A nanobody against an MmcQ/YjbR family protein

The starting design is a 114-residue nanobody that sits against a largely helical face of its target, an MmcQ/YjbR family DNA-binding protein from an unclassified Phenylobacterium. The structures and binding outcomes here are all predictions, with no measurements behind them. Numbering runs sequentially along each chain rather than following an antibody scheme.

Target: MTEAEFRALCLSFPDAVEGFNMGSTYFKANGKDLARLLGGGRAYFTGVPVEEVEMLVEAEPGTYWADNHYKNARCVVAQLEPLSAEVARGFLERRFRQVAKKAVLKAWEG

Starting design: DVQLQESGGGLVQAGGSLRLSCAASGSVYSLDVMGWWRQAPGKEREFVARIFISRVSKLADSVKGRFTISIDSAENTLALQMNRLKPEDTAVYYCFAKGSSEYWGQGTQVTVSS

Computed backbone of the complex, before any changes:
């Protein structure tokens, strides 16, 4: 997927806000990190189980890698170009459920 | 809470195939991983396969190349395709799911005759 498509997907979540910091675009929900655009067609996902991060990097090292820069074992960096919208949405929905207030989540789930 | 219901077990001849299904209901969006474990009579329960939200998966060495794990997100259904079945694959197969809590199905019997 493209950076523009990823941005639109992040902003589709309730109360999602976009910001900029040190050359990166970040997306927050309920004051917490939802995801980031790192530049160069790369995205940062958080709230990912450590085992899942390890398996992703092992299985697809050209697409995913662990990023020690943020010192967060529960995160993975991904190349957006080979990444499907379905998979990206899965990462974002899981993180959104981790950070959203209960009332917002209930309304969003419908 | 999450409820898991297995189906698709049965009796099959060696070399045959079966497809197990696990329907998940309840708080399914809180899950990180789903998978399959199995237990043969007199043995400890052993890992078979698991799959994460990202679709990355792992299979036990004993079933690699014969089994495939998948999720149908439209139906919230986990599947295990089992090909080239062997008598040693005979066991009760349990659907497993984990998020903040662990959930188990009741199990489905798979019997592979020689």
């Amino acid at each position: 997927m493209t950076e523009a498509e990823f941005r639109a997907l992040c902003l589709s979540f309730p109360d999602a806000v976009e910001g900029f910091n040190m050359g990166s675009t970040y997306f927050k929900a309920n004051g917490k990190d939802l995801a980031r655009l790192l530049g160069g067609g790369r995205a940062y996902f958080t709230g990912v189980p450590v085992e899942e991060v390890e398996m992703l990097v092992e299985a697809e090292p050209g697409t995913y890698w662990a990023d020690n820069h943020y010192k967060n074992a529960r995160c993975v960096v991904a190349q957006l170009e080979p990444l499907s919208a379905e998979v990206a949405r899965g990462f974002l929905e899981r993180r959104f459920r981790q950070v959203a207030k209960k009332a917002v989540l209930k309304a969003w789930e419908g | 809470d999450v409820q898991l219901q297995e189906s698709g077990g049965g009796l099959v001849q060696a070399g045959g195939s079966l497809r197990l299904s696990c329907a998940a209901s309840g708080s399914v969006y809180s899950l990180d991983v789903m998978g399959w474990w199995r237990q043969a009579p007199g043995k400890e329960r052993e890992f078979v396969a698991r799959i994460f939200i990202s679709r990355v998966s792992k299979l036990a060495d004993s079933v690699k190349g014969r089994f495939t794990i998948s999720i149908d997100s439209a139906e919230n259904t986990l599947a295990l395709q089992m090909n080239r079945l062997k008598p040693e694959d005979t066991a009760v197969y349990y659907c497993f799911a984990k998020g903040s809590s662990e959930y188990w199905g009741q199990g489905t019997q798979v019997t592979v005759s020689s």

CDR2 supplies most of the interface. Its F52, I53, S54 and V56 lie against the target stretches E51 to L56 and G90 to R94, while its R50 and R55 form salt bridges with target E51 and E86. From CDR1, D32 pairs with target R94 and Y29 rests on target R97. Each candidate carries one or more substitutions in the binder and is compared with the parent, the best design so far.

The first candidate is I53L, at a residue that lies against target G90 and R94. It is predicted to bind less avidly than the parent. The leucine variant has no reliable pose. Since the two side chains are isomers, the shape of the beta-branched isoleucine probably matters here.

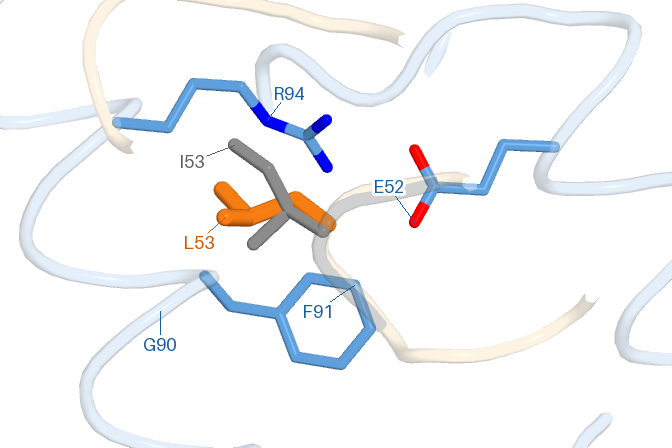
I53L near target G90, F91 and R94, with the old side chain gray, the new one orange and target residues blue. These views use one predicted model apiece and draw its polar contacts as dashes; the discussion ignores those that don't recur across predictions.

Next, F52W comes with S54D. F52 covers target E51, E52 and M55, while S54 hydrogen-bonds to target E52 through both backbone and side chain and touches L56 and F91. The target is expected to be bound worse than by the parent. No dependable pose emerges, and either the larger ring or a carboxylate beside target E52 could be responsible.

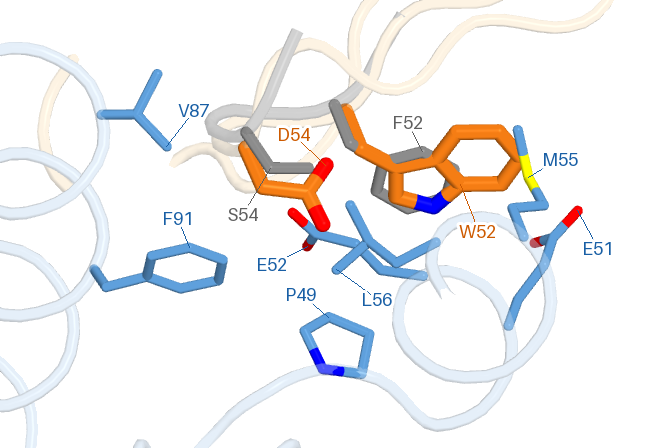
F52W and S54D laid onto the parent's pose, near target E51, E52, M55 and F91.

S54R replaces the same hydrogen-bonding serine on its own. In this binder it is predicted to reduce binding, and the placement becomes uncertain. A positive charge might seem to suit target E52, but arginine is probably too long for the space beside L56 and F91.

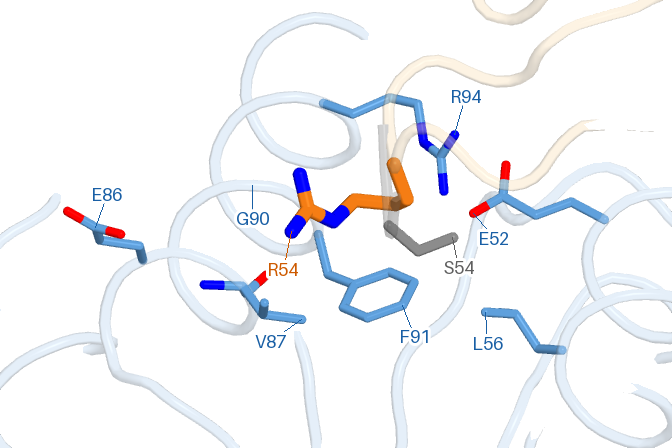
S54R near target E52, L56 and F91.

Y29N, D32I and I53L together alter the contacts with target R97, with P49 and R94, and with G90 and R94, respectively. The computed call is that binding is down, with no trustworthy pose. Isoleucine cannot keep the salt bridge of D32, but I53L is already unfavorable alone, so the other two are hard to judge.

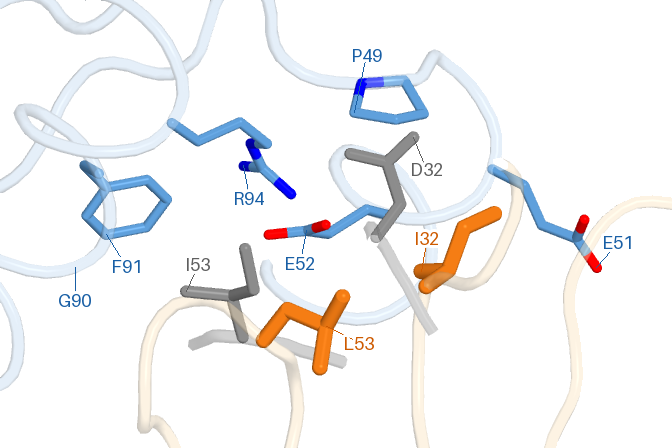
D32I and I53L near target P49, G90 and R94.

Y29K replaces the ring resting on target R97, and S57F a serine that only grazes target M55. In the modelled complex, this variant binds more favorably than the parent. K29 still lies against R97, and F57 hardly reaches M55, so the contacts do not explain the gain. Both substitutions are carried forward.

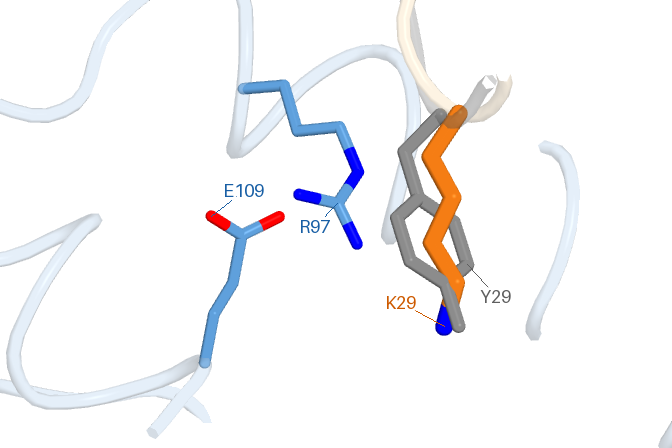
Y29K near target R97 and E109.

K29P removes that lysine from target R97, while R50Y replaces the arginine paired with target E51. The variant is predicted to bind more avidly than the parent, and it takes over that role. Y50 hydrogen-bonds to E51 and lies against target M55. P29 only brushes R97, but binder S30 gains a hydrogen bond to the backbone of target R94. Tyrosine plausibly suits a spot that is part acidic and part hydrophobic, though the two substitutions cannot be separated.

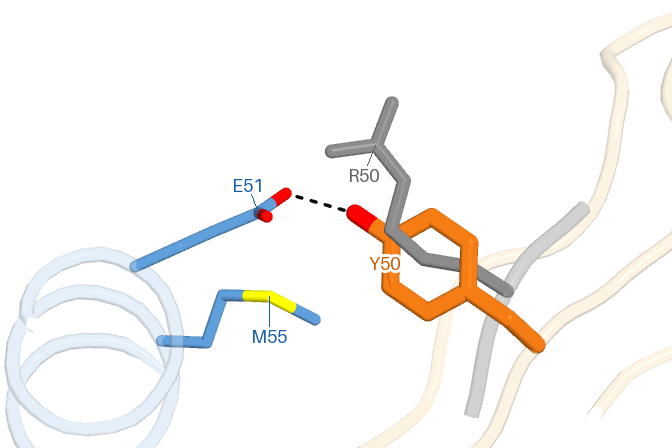
R50Y near target E51 and M55.

F52W is now paired with R55Y. In this parent, F52 spans target P49, E51, E52 and M55, and R55 pairs with target E86. The target is expected to be bound far worse, and the pose is unresolved. Tyrosine gives up the ion pair, and tryptophan may crowd a site that fits phenylalanine.

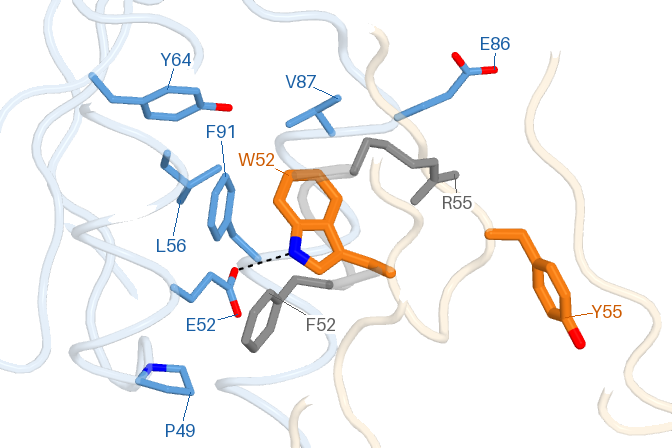
F52W and R55Y near target P49, E52 and E86.

F52M changes the same broadly contacting ring, alongside F57W at the edge of target M55. Together they are predicted to reduce binding sharply, leaving no convincing pose. Losing the flat ring at 52 seems the likelier cause, given how little F57 touches.

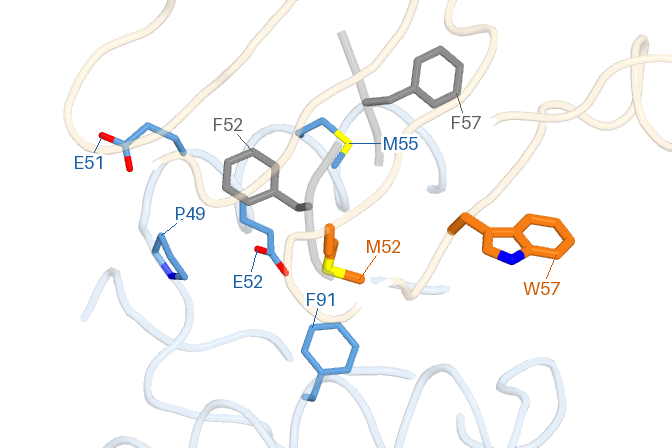
F52M and F57W near target P49, E51, E52 and M55.

S30W replaces a serine that hydrogen-bonds to the backbone of target R94 and touches R97. Here the prediction is that binding is up. W30 lies against target R94, R97 and Q98, and the broad indole presumably gains more from these long side chains than the lost hydrogen bond was worth. This single substitution joins the parent.

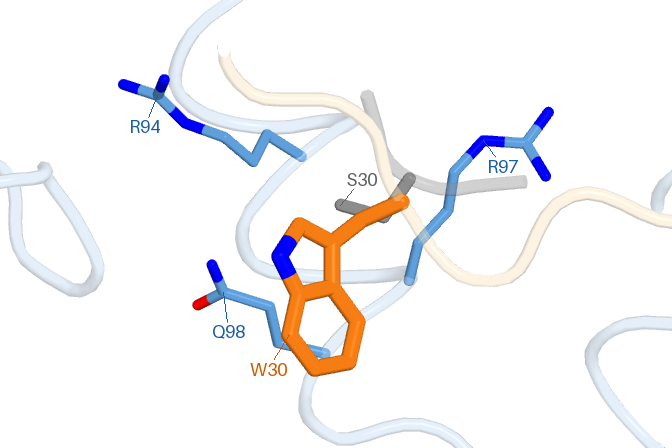
S30W near target R94, R97 and Q98.

P29S and W30G change the proline skimming target R97 and the tryptophan spread over R94, R97 and Q98. In the modelled complex, the variant binds far less favorably than the parent. S29 touches R97 and hydrogen-bonds to it through backbone and side chain, but G30 scarcely meets it. The new polar contacts apparently cannot make up for the missing indole, and glycine may also loosen the loop.

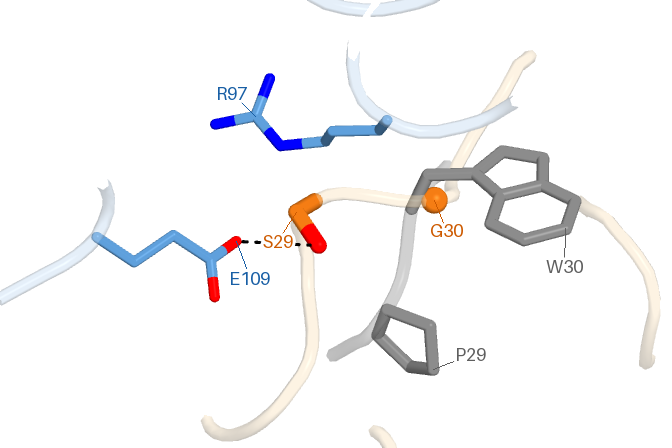
P29S and W30G near target R97 and E109, with the old binder laid onto the new pose.

S27E alters a residue just within reach of target E109, and Y50S removes the ring contacting target E51 and M55. The variant is predicted to bind much less avidly than the parent. Its pose is uncertain, but glutamate could repel E109, and serine is probably too short to do the tyrosine's job.

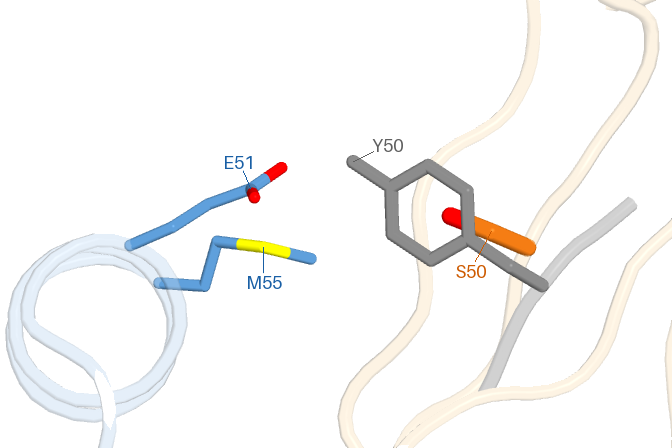
Y50S near target E51 and M55.

S54D now appears alone, replacing the serine bonded to target E52 beside L56 and F91. The target is expected to be bound far worse than by the parent, with no settled pose. Repulsion from E52 is a reasonable guess. Since arginine also fares poorly, the site seems to need a small, neutral side chain.

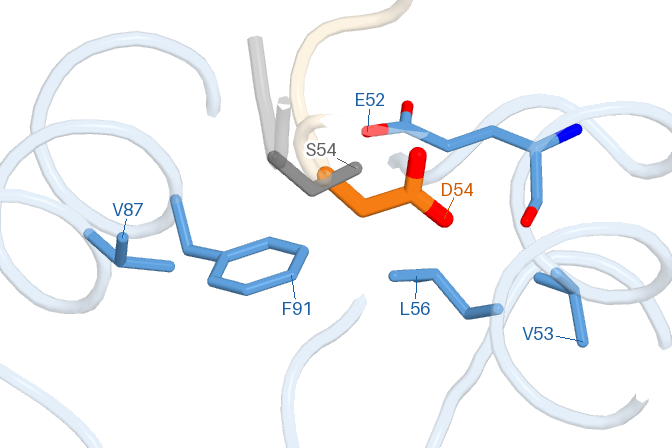
S54D laid onto the parent's pose, near target E52, L56 and F91.

Y50D, I53R and V56T alter the residues against target E51 and M55, G90 and R94, and M55 and L56, respectively. The combination is predicted to cut binding heavily, and no reliable placement is found. It would put like charges near both E51 and R94 and a hydroxyl on a hydrophobic patch, and any of these could contribute.

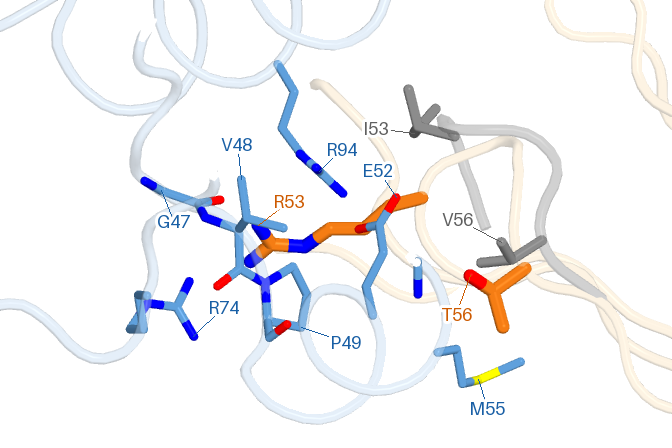
I53R and V56T laid onto the parent's pose, near target M55, L56 and R94.

L31D changes a leucine in marginal contact with target R94, and V56R the valine on target M55 and L56. The computed call is that binding is sharply down, without a credible pose. A long, charged side chain probably suits that hydrophobic patch poorly, although L31D may also disturb CDR1.

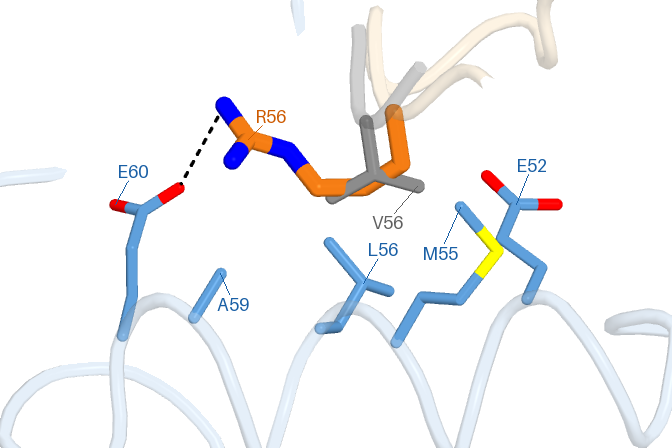
V56R near target M55, L56 and A59.

D32L replaces the aspartate that touches target P49 and pairs with R94, while Y50F removes the hydroxyl bonded to target E51. In the modelled complex, the variant binds less favorably than the parent. L32 keeps P49 and F50 keeps M55, but both polar links disappear, and binder W30 loses target R97 and Q98. Those links may help hold the loops in register.

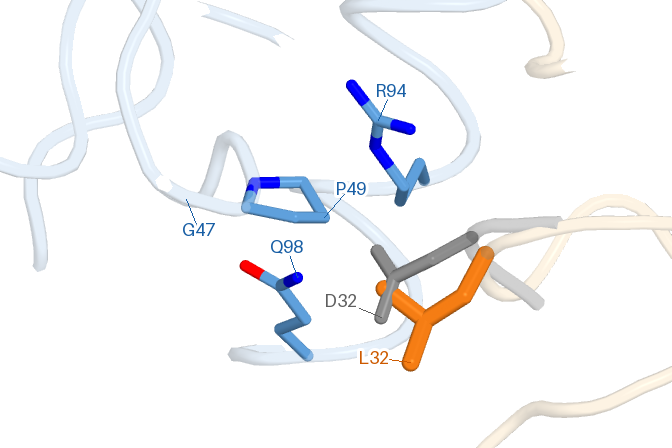
D32L near target P49 and R94.

V28R, W30V and F57L change a valine whose backbone bonds to target R97, the tryptophan on R94, R97 and Q98, and the ring grazing M55. The variant is predicted to bind less avidly than the parent. R28 keeps the backbone bond and L57 stays peripheral, while V30 reaches R94 and R97 but not Q98. Reduced coverage at 30 is a plausible cause, as is added positive charge near R97.

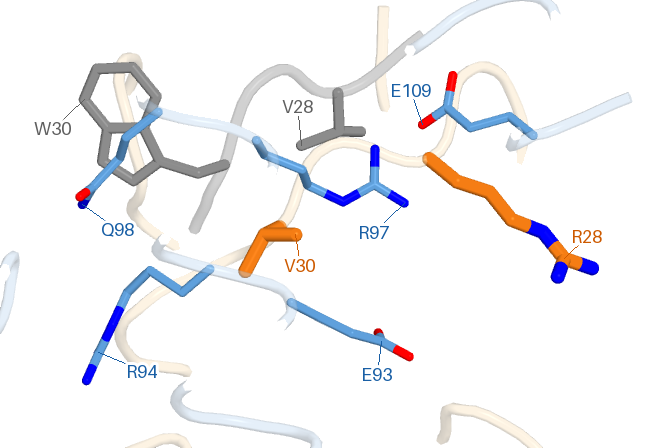
W30V and V28R near target R94, R97 and Q98.

V28Q, P29Y and F57W change that same backbone-bonded valine, the proline skimming target R97 and the ring at the edge of M55. The target is expected to be bound better than by the parent, and all three are kept. Q28 lies against target K102 and hydrogen-bonds to its backbone, while its own backbone bonds to target E109. The restored Y29 takes over the backbone bond to R97, and W57 still hardly touches M55. The longer reach of CDR1 probably helps, though no one substitution can be credited.

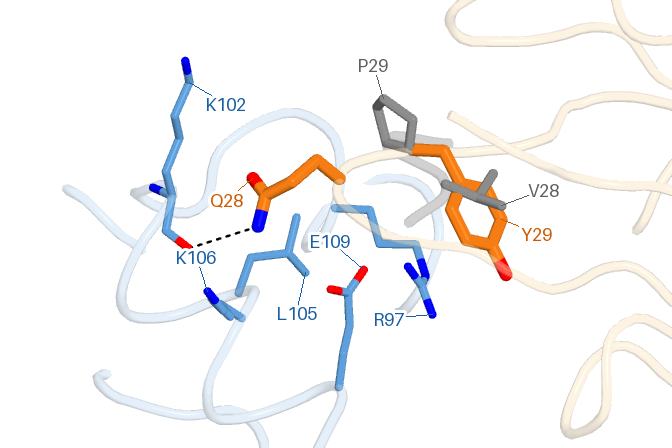
V28Q and P29Y near target R97, K102 and E109, with the old binder laid onto the new pose.

Y50V and F52M replace the two rings that between them cover target P49, E51, E52 and M55. The pair is predicted to reduce binding greatly, and the pose is left undefined. Neither replacement offers a flat face, and valine cannot hydrogen-bond to E51 through its side chain, which may explain the loss.

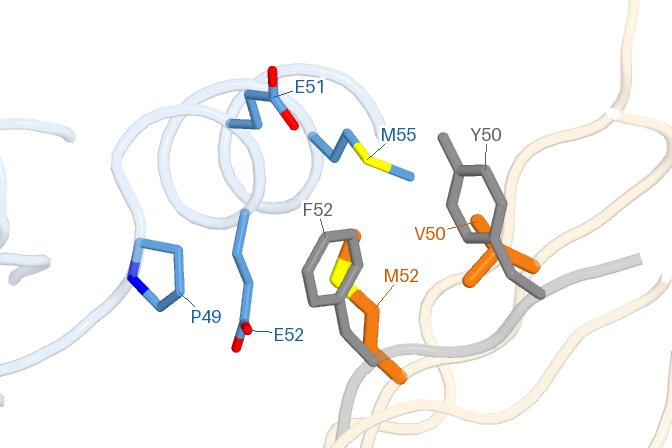
F52M and Y50V near target P49, E51, E52 and M55.

The best design overall is the one that introduces V28Q, P29Y and F57W. It differs from the start by V28Q, S30W, R50Y and S57W, and is predicted to bind far better, with a confidently modelled interface in which binder S27 also hydrogen-bonds to target E109.

Final design: DVQLQESGGGLVQAGGSLRLSCAASGSQYWLDVMGWWRQAPGKEREFVAYIFISRVWKLADSVKGRFTISIDSAENTLALQMNRLKPEDTAVYYCFAKGSSEYWGQGTQVTVSS

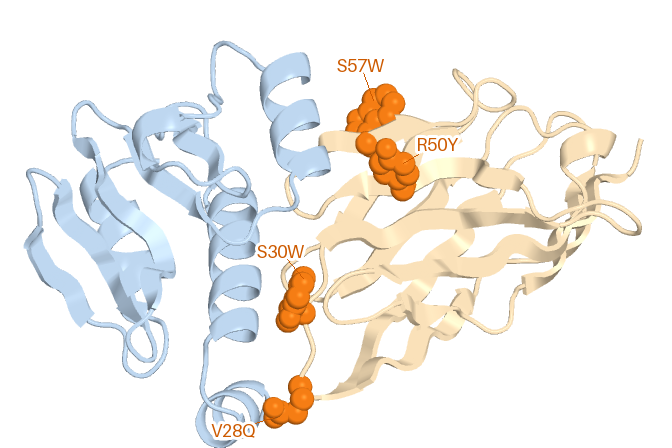
The whole final complex, with the target pale blue, the binder pale orange and the side chains that differ from the start as orange spheres.

For this target, the predictions favor a CDR2 that keeps beta-branched I53 against target G90 and R94, and small, neutral S54 bonded to target E52. Both are supported by single substitutions. Evidence from combinations favors phenylalanine at 52, tyrosine at 50 to serve both E51 and M55, and a compact hydrophobic residue at 56. It also favors keeping the salt bridges from binder R55 to target E86 and from binder D32 to target R94, even though D32 lies close to the like-charged target E52.

In CDR1, the clearest predicted gain is tryptophan at 30, spread across target R94, R97 and Q98. Glutamine at 28 accompanies an extension toward target K102 and E109, while positions 29 and 57 accept varied side chains. The predictions argue against charge or bulk at 54, reshaping 53, shrinking 30, giving up the rings at 50 and 52, and bringing acidic side chains up to the target's glutamates.